How does an antibody grip a site where greasy side chains lie among charges of both signs? Valine, leucine and phenylalanine offer surface to bury, but covering the nearby arginine, lysine, aspartate and glutamate costs them their water. That was the problem posed by the strands and loops of our target, the UPF0235 protein ENQ84_09470 from Chloroflexota. Every structure and binding outcome here was predicted by computer, not measured.

The target sequence was: MTRHNVTLRDGRRGSALFVFVTPRSKRTEIVGLREDDTLHIRLAAPPIAGKANRELIRFLAEFLAVPPSQIEIVAGASGRKKLVSILGLDPDNVQEKLTQLRASSSQHP

The starting antibody Fv, with each chain numbered sequentially, was: VH: DVQLQESGPSLVKPSQTLSLTCSVTGDSISNNENSWIRKFPGNRLEYMGYVSSSGSTYYNPSLKSRISITRDTSKNQYYLDLNSVTTEDTATYYCANDKDGYWGQGTLVTVSA VL: DIVLTQSPATLSVTPGNSVSLSCRASQSIRFYLHWYQQKSHESPRLLIKFGEFLQSGIPSRFSGSGSGTDFTLSINSVETEDFGMYFCQQTFQLPFTFGGGTKLEIK

Predicted starting complex, target first:
Amino acid sequence: MTRHNVTLRDGRRGSALFVFVTPRSKRTEIVGLREDDTLHIRLAAPPIAGKANRELIRFLAEFLAVPPSQIEIVAGASGRKKLVSILGLDPDNVQEKLTQLRASSSQHP
Amino acid sequence: DVQLQESGPSLVKPSQTLSLTCSVTGDSISNNENSWIRKFPGNRLEYMGYVSSSGSTYYNPSLKSRISITRDTSKNQYYLDLNSVTTEDTATYYCANDKDGYWGQGTLVTVSA
Amino acid sequence: DIVLTQSPATLSVTPGNSVSLSCRASQSIRFYLHWYQQKSHESPRLLIKFGEFLQSGIPSRFSGSGSGTDFTLSINSVETEDFGMYFCQQTFQLPFTFGGGTKLEIK
């Protein structure tokens, strides 16, 4: 399921990633990956729009190894399910990280 | 509180250039993709093009080289020029920001001899 | 160009009933579909972007679903303020295109 490649409106290329967030957690970490490749992340941040979204962007930047300035929440900023765009990131790199994540999860039944 | 407002002539003669202005308040046009969309009689919508936050442009190939979209960030305005109009260019013209989906009220432009 | 086909062209409904509006794309547009409402003498209003994301200020009786080629806008318990035109738009591929619209009218 390849939901991650995009051509951005101005002709730049990047990736897109669906995320489901759970705020008010003790630590920010990946909970798992849904069947549709929606990434479930718990956030160590209150459900206040600016704080939770900033923590999400910080975490995704680290996970995807890109600068935070290349990440934008393009839909769902005030909700738990979000669509995130990552400027300049090859969709194959995103798919590879999700594949590695699924492999790691299967080792912890 | 973001508002877009189209302005310009309501009547243009064939072969002339249709020129419209979009005035934006509540946000900077440098934060958005700034588009023009028209609605023909019969409710068909056509995406005409945009000028991006960086000033890059896109034009629908259906308009060939007749279209130009420009901006003035100091006035927070962007503009449509459509050259060599015909009666088939009669439509309601909207400016819109693509990022947030806000549209102006639209302005009817009639092309008639 | 990507063609969006909306059906039905007109939908008559008694307030309080629920309806579904269809938008079908001529090729996969993945999740790059948006829904607009336009009432008489008003500008279009964005309801849902990227297939399912309800915009701020839009009542929760509106919802969107689908991906790929088949998309649905659902309105639970239609209210009198909901009558008007509904358009889908794709932003997967330039030029962006719109559907022909569905007119929602009182029965």

At the start, the heavy chain gathered around target Arg9, while light-chain aromatics covered target Val6, Phe18, Ala75 and Leu83. Each mutant was compared with the template, the best design up to that point.

As a variant of the starting template, heavy Lys99 to Tyr was predicted to be a much weaker binder. The lysine, in CDR-H3, had formed a salt bridge with target Glu72, which neutral tyrosine could not replace. The mutant could not be placed reliably, so that explanation remained an inference.

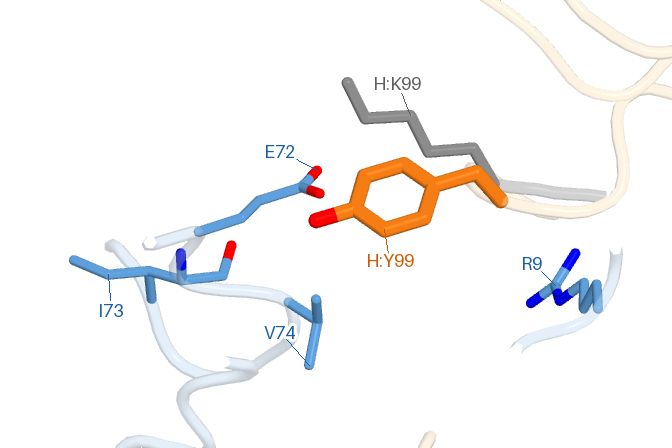
Heavy Lys99 to Tyr, overlaid on the template pose near target Arg9 and Glu72, with the old side chain gray, the new one orange and target residues blue. Dashes in these pictures mark polar contacts in a single prediction; only those that persist from model to model count as bonds in the text.

After light Arg30 to Glu, the antibody was predicted to hold the target more tightly. The CDR-L1 arginine had lain against target Arg3 and hydrogen-bonded to the backbone of Arg3 and Asn5. Glutamate only grazed that stretch, so the gain may have come from removing a positive charge beside another. Hydrogen bonds also appeared from light Tyr32 to the target Asn5 backbone and from heavy Ser54 to target Asp10. This mutant became the template.

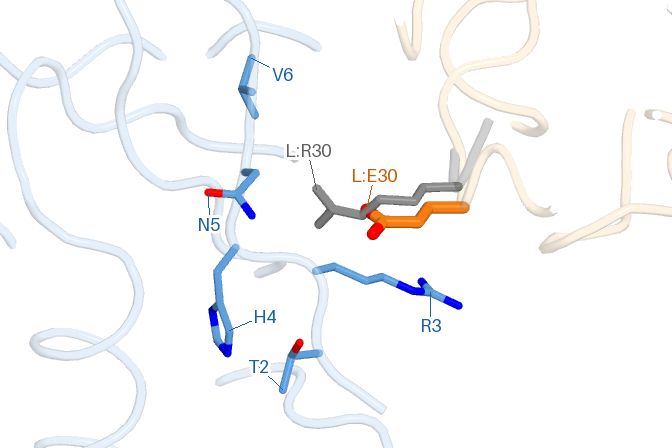
Light Arg30 to Glu beside target Arg3, His4 and Asn5.

Once light Phe53 to Arg was introduced, the antibody became a far weaker binder in the prediction. This CDR-L2 ring had nestled among target Phe18, Ala75, Gly76, Lys81, Lys82 and Leu83. No dependable pose emerged, but a positive charge plausibly suited neither the greasy surface nor the lysines.

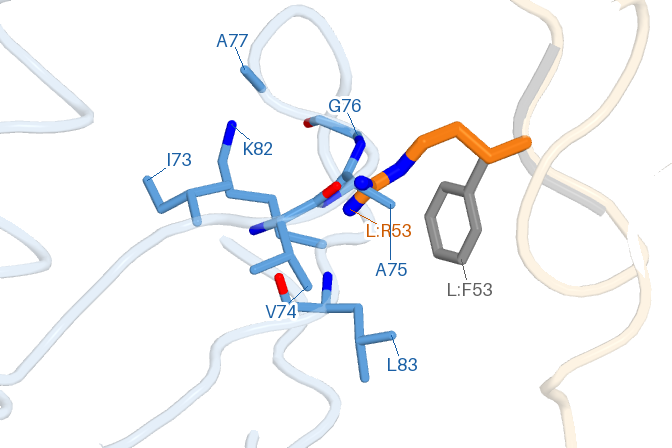
Light Phe53 to Arg, overlaid on the template pose near target Ala75, Gly76 and Leu83.

The mutant bearing heavy Ser30 to Thr performed about like the template in predicted binding. Neither residue at this CDR-H1 position kept any contact with the target, and the extra methyl group was not carried forward.

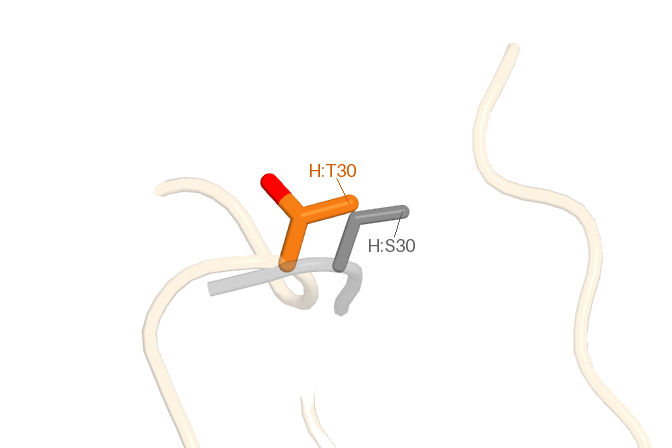
Heavy Ser30 to Thr, with no target residue close enough to draw.

Together, heavy Ser52 to Gly, heavy Lys99 to Tyr and light Phe50 to Tyr were predicted to enhance affinity. Glycine gave up a CDR-H2 hydrogen bond to target Asp10. Heavy Lys99 had by now sat close to the like charge of target Arg9, whereas tyrosine lay against Leu8 and Arg9. Light residue 50, in CDR-L2, traded target Ala75 for Val6 while keeping Leu83.

Elsewhere, heavy Asp27 gained a salt bridge to target Arg9, and heavy Asn32 both hydrogen-bonded to and rested against that arginine. The hydrogen bonds from heavy Ser54 to target Asp10 and from light Lys49 to the target Val74 backbone disappeared. This comparison could not divide the credit, though it showed that heavy Tyr99 could be accommodated in a different background. All three mutations entered the template.

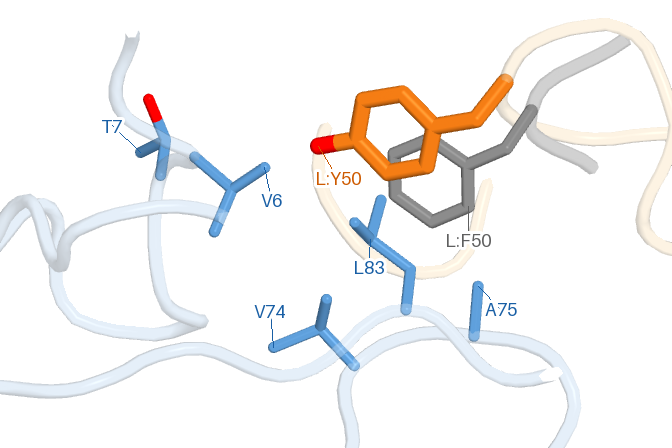
Light Phe50 to Tyr among target Val6, Ala75 and Leu83.

When heavy Ser30 to Thr was set against this new template, its predicted binding was far inferior. The position still made no lasting contact, but heavy Asp27 and Asn32 released target Arg9, while heavy Glu33 and Ser54 engaged target Asp10. Perhaps the branched side chain disturbed a loop that now held the arginine.

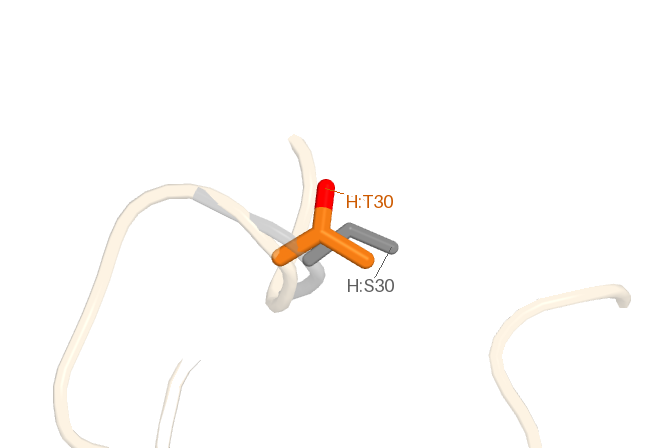
Heavy Ser30 to Thr, with the template overlaid on the mutant pose and no target residue nearby.

As a variant of the template, the combination of heavy Ser30 to Thr, light Gln55 to Glu and light Phe96 to Tyr was a weaker predicted binder. None of these positions steadily touched the target, before or after. Heavy Asp27 and Asn32 again lost target Arg9, and new hydrogen bonds from heavy Ser53 and Ser54 to target Asp10 apparently did not compensate.

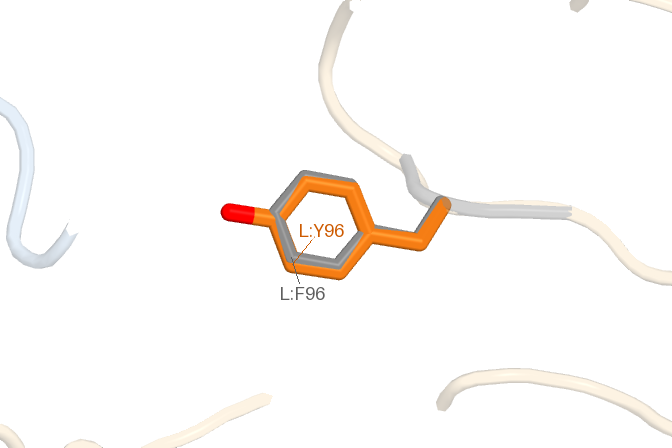
Light Phe96 to Tyr, with the template overlaid on the mutant pose and no target residue nearby.

After light Gln55 to Glu alone, the modelled hold on the target was much looser. Neither side chain at this CDR-L2 position engaged the target. Yet heavy Asn32 lost target Arg9 and light Phe31 lost target Val6, while light Lys49 returned to target Val74 and Ala75. The contacts did not explain why this cost more alone than in the triple mutant.

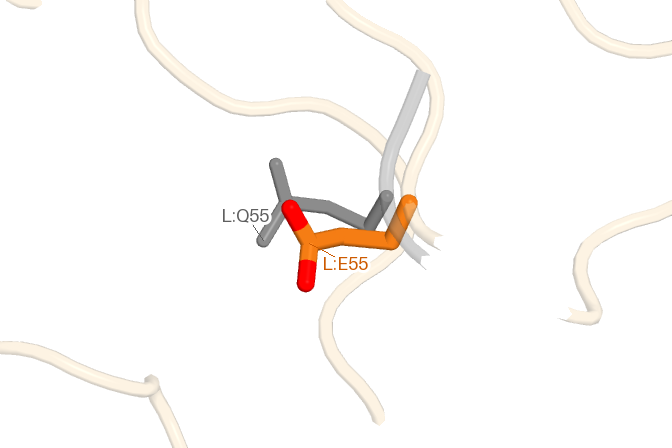
Light Gln55 to Glu, with no target residue close enough to draw.

Once light Phe96 to Tyr was introduced by itself, the antibody became a weaker predicted binder. The CDR-L3 phenylalanine had no stable target contact in the template, and tyrosine merely brushed target Arg13. That offered no clear reason for the decline.

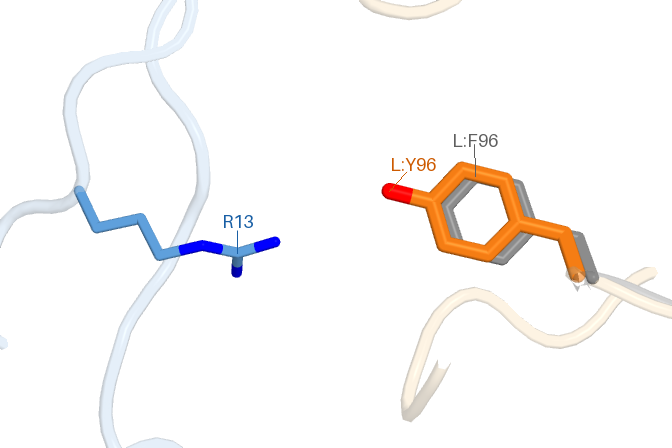
Light Phe96 to Tyr near target Arg13.

The mutant bearing heavy Asn31 to His, Asn97 to Gly and Tyr99 to Phe underperformed the template by a wide predicted margin. Both asparagines had skimmed target Arg9; histidine still did, but glycine did not. Phenylalanine lay against target Thr7 and Leu8, where tyrosine had covered Leu8 and Arg9. Heavy Asp27 and Asn32 let go of the arginine too, although no single mutation could be blamed.

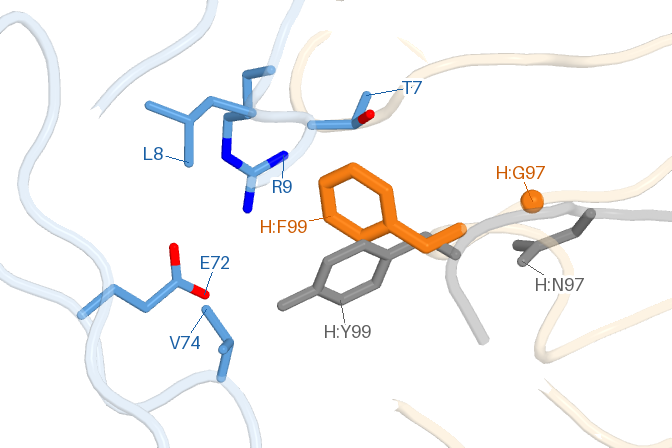
Heavy Tyr99 to Phe and Asn97 to Gly near target Thr7, Leu8 and Arg9.

Heavy Tyr99 to Leu, light Tyr50 to Phe and light Phe53 to Leu were together predicted to reduce affinity sharply. These rings had covered much of the site, including target Val6, Leu8, Arg9, Phe18 and Leu83. The replacements were all hydrophobic, yet no trustworthy pose resulted, hinting that greasiness alone was insufficient.

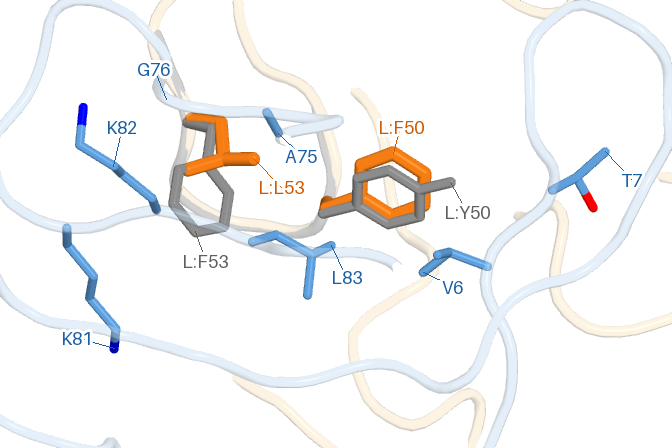
Light Phe53 to Leu and Tyr50 to Phe, overlaid on the template pose near target Val6, Ala75 and Leu83.

Set against the template, the mutant with heavy Asn32 to Ser, heavy Glu33 to Gln and light Phe53 to Glu showed far inferior predicted binding. Heavy Asn32 had held target Arg9, heavy Glu33 had touched target Gly11, and light Phe53 had covered the patch around target Leu83. Glutamate might have complemented the target lysines there, but the mutant had no reliable placement and the three effects could not be separated.

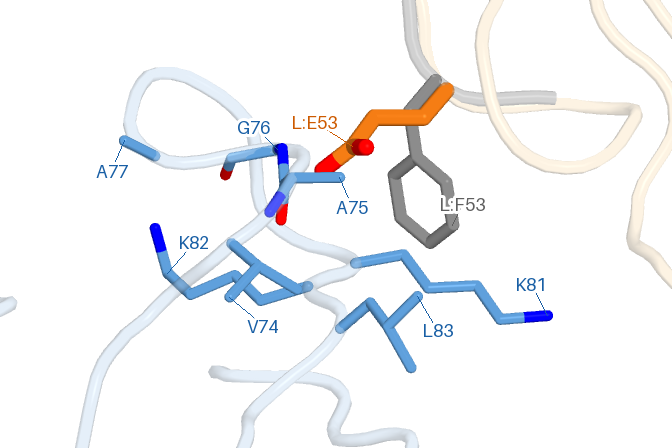
Light Phe53 to Glu, overlaid on the template pose near target Lys81, Lys82 and Leu83.

As a variant of the template, the reversion of heavy Tyr99 to Lys was predicted to bind more weakly. Lysine recovered its salt bridge with target Glu72, but replaced the ring's contact with Leu8 and Arg9 by a positive charge close to that arginine, which heavy Asp27 and Asn32 then lost. In this background, the tyrosine evidently contributed.

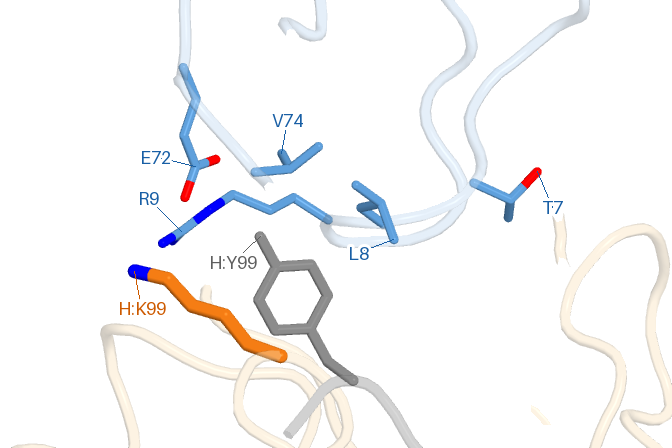
Heavy Tyr99 to Lys near target Leu8, Arg9 and Glu72.

After light Phe53 to Ile, the antibody was expected to hold on far more loosely. Its pose was uncertain, so no new contacts could be read. Since isoleucine is also hydrophobic, the surface from target Phe18 to Gly76 and Leu83 probably needed the breadth of a flat ring.

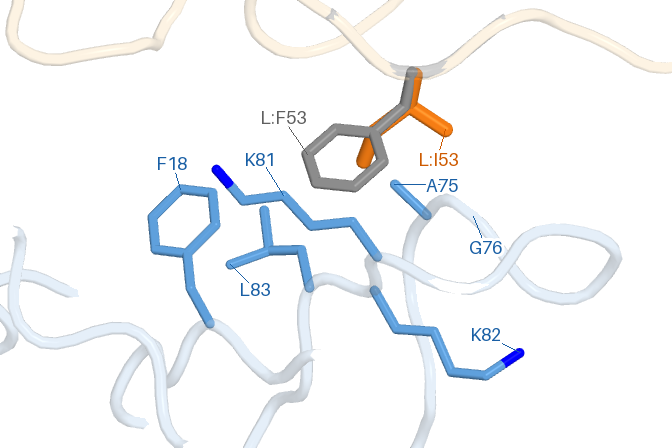
Light Phe53 to Ile, overlaid on the template pose near target Phe18, Gly76 and Leu83.

Once light Tyr50 to Phe was introduced alone, the antibody became a much weaker predicted binder. The ring kept target Leu83 but returned from Val6 to Ala75. Meanwhile, heavy Asn32 stopped resting against target Arg9, and heavy Glu33 left target Gly11. The tyrosine showed no hydrogen bond to the target, so its hydroxyl may have helped by positioning the ring.

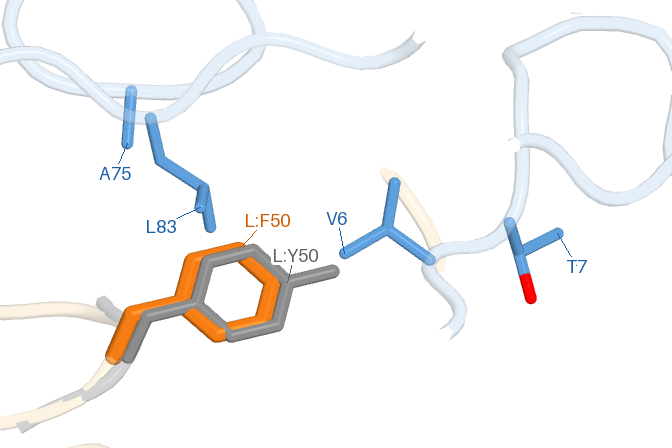
Light Tyr50 to Phe among target Val6, Ala75 and Leu83.

The mutant bearing heavy Tyr99 to Glu greatly underperformed the template in the prediction. Glutamate gave up the contacts with target Leu8 and Arg9 and approached the like charge of Glu72, while heavy Asp27 and Asn32 again lost the arginine. Between target Arg9 and Glu72, a charge of either sign apparently met a repelling neighbor.

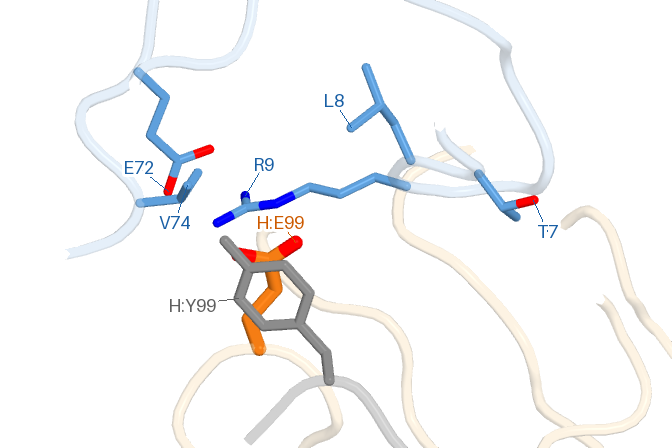
Heavy Tyr99 to Glu near target Arg9 and Glu72.

Heavy Asn31 to His, heavy Asn32 to Gln and light Glu30 to His were jointly predicted to be strongly affinity-reducing. Heavy Asn31 had only grazed target Arg9 and Asp10, and light Glu30 target His4, whereas heavy Asn32 had hydrogen-bonded to Arg9. Lengthening that amide was one possible cause, but without a credible pose or separate mutants it remained a guess.

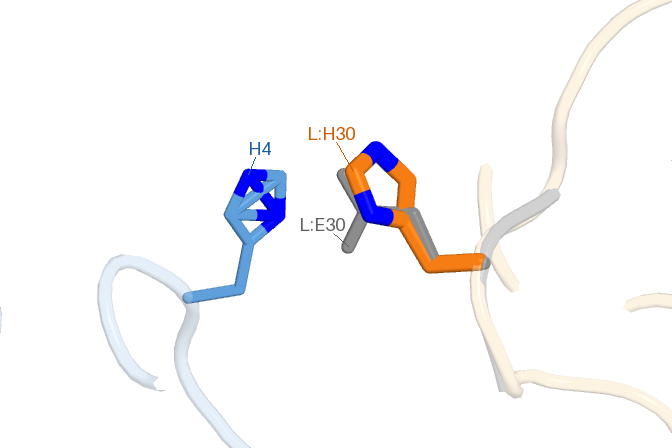
Light Glu30 to His, overlaid on the template pose near target His4.

When light Phe31 to Tyr was set against the template, its computed binding was inferior. The CDR-L1 phenylalanine had touched target Val6, Phe18 and Leu83, and tyrosine kept only Phe18. A hydroxyl presumably fitted poorly in this nonpolar cluster.

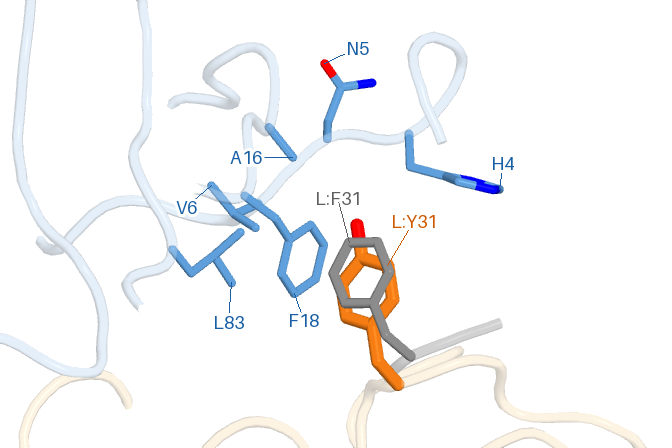
Light Phe31 to Tyr among target Val6, Phe18 and Leu83.

The best design overall therefore carried light Arg30 to Glu, light Phe50 to Tyr, heavy Ser52 to Gly and heavy Lys99 to Tyr. It was predicted to bind far better than the starting antibody, with a confidently modelled interface, although the glycine's own contribution was never isolated.

Its sequence was: VH: DVQLQESGPSLVKPSQTLSLTCSVTGDSISNNENSWIRKFPGNRLEYMGYVGSSGSTYYNPSLKSRISITRDTSKNQYYLDLNSVTTEDTATYYCANDYDGYWGQGTLVTVSA VL: DIVLTQSPATLSVTPGNSVSLSCRASQSIEFYLHWYQQKSHESPRLLIKYGEFLQSGIPSRFSGSGSGTDFTLSINSVETEDFGMYFCQQTFQLPFTFGGGTKLEIK

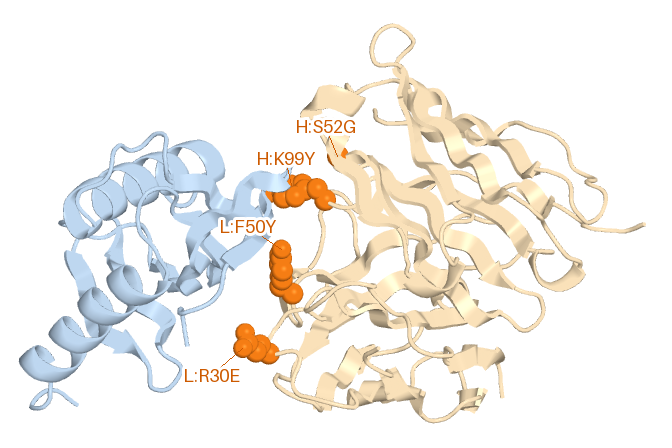
The final complex, with the target pale blue, the antibody pale orange and side chains differing from the start as orange spheres.

So what did this target want? On the light chain, the predictions favored aromatic rings over target Val6, Phe18 and Leu83: phenylalanine at 31 and 53, and tyrosine at 50. Light Glu52 paired with target Lys81, light Tyr32 bonded to the target Asn5 backbone, and glutamate was preferred to arginine at light 30. On the heavy chain, they favored enclosing target Arg9 with the carboxylates of Asp27 and Asp100, the amide of Asn32 and the neutral ring of Tyr99, which worked only in the later background.

The predictions argued against a charge at heavy 99 in that setting, a charged or aliphatic residue at light 53, and treating phenylalanine and tyrosine as interchangeable. They also urged caution with small changes off the contact surface, such as heavy 30 and light 55, which could loosen the modelled hold on target Arg9 without touching it.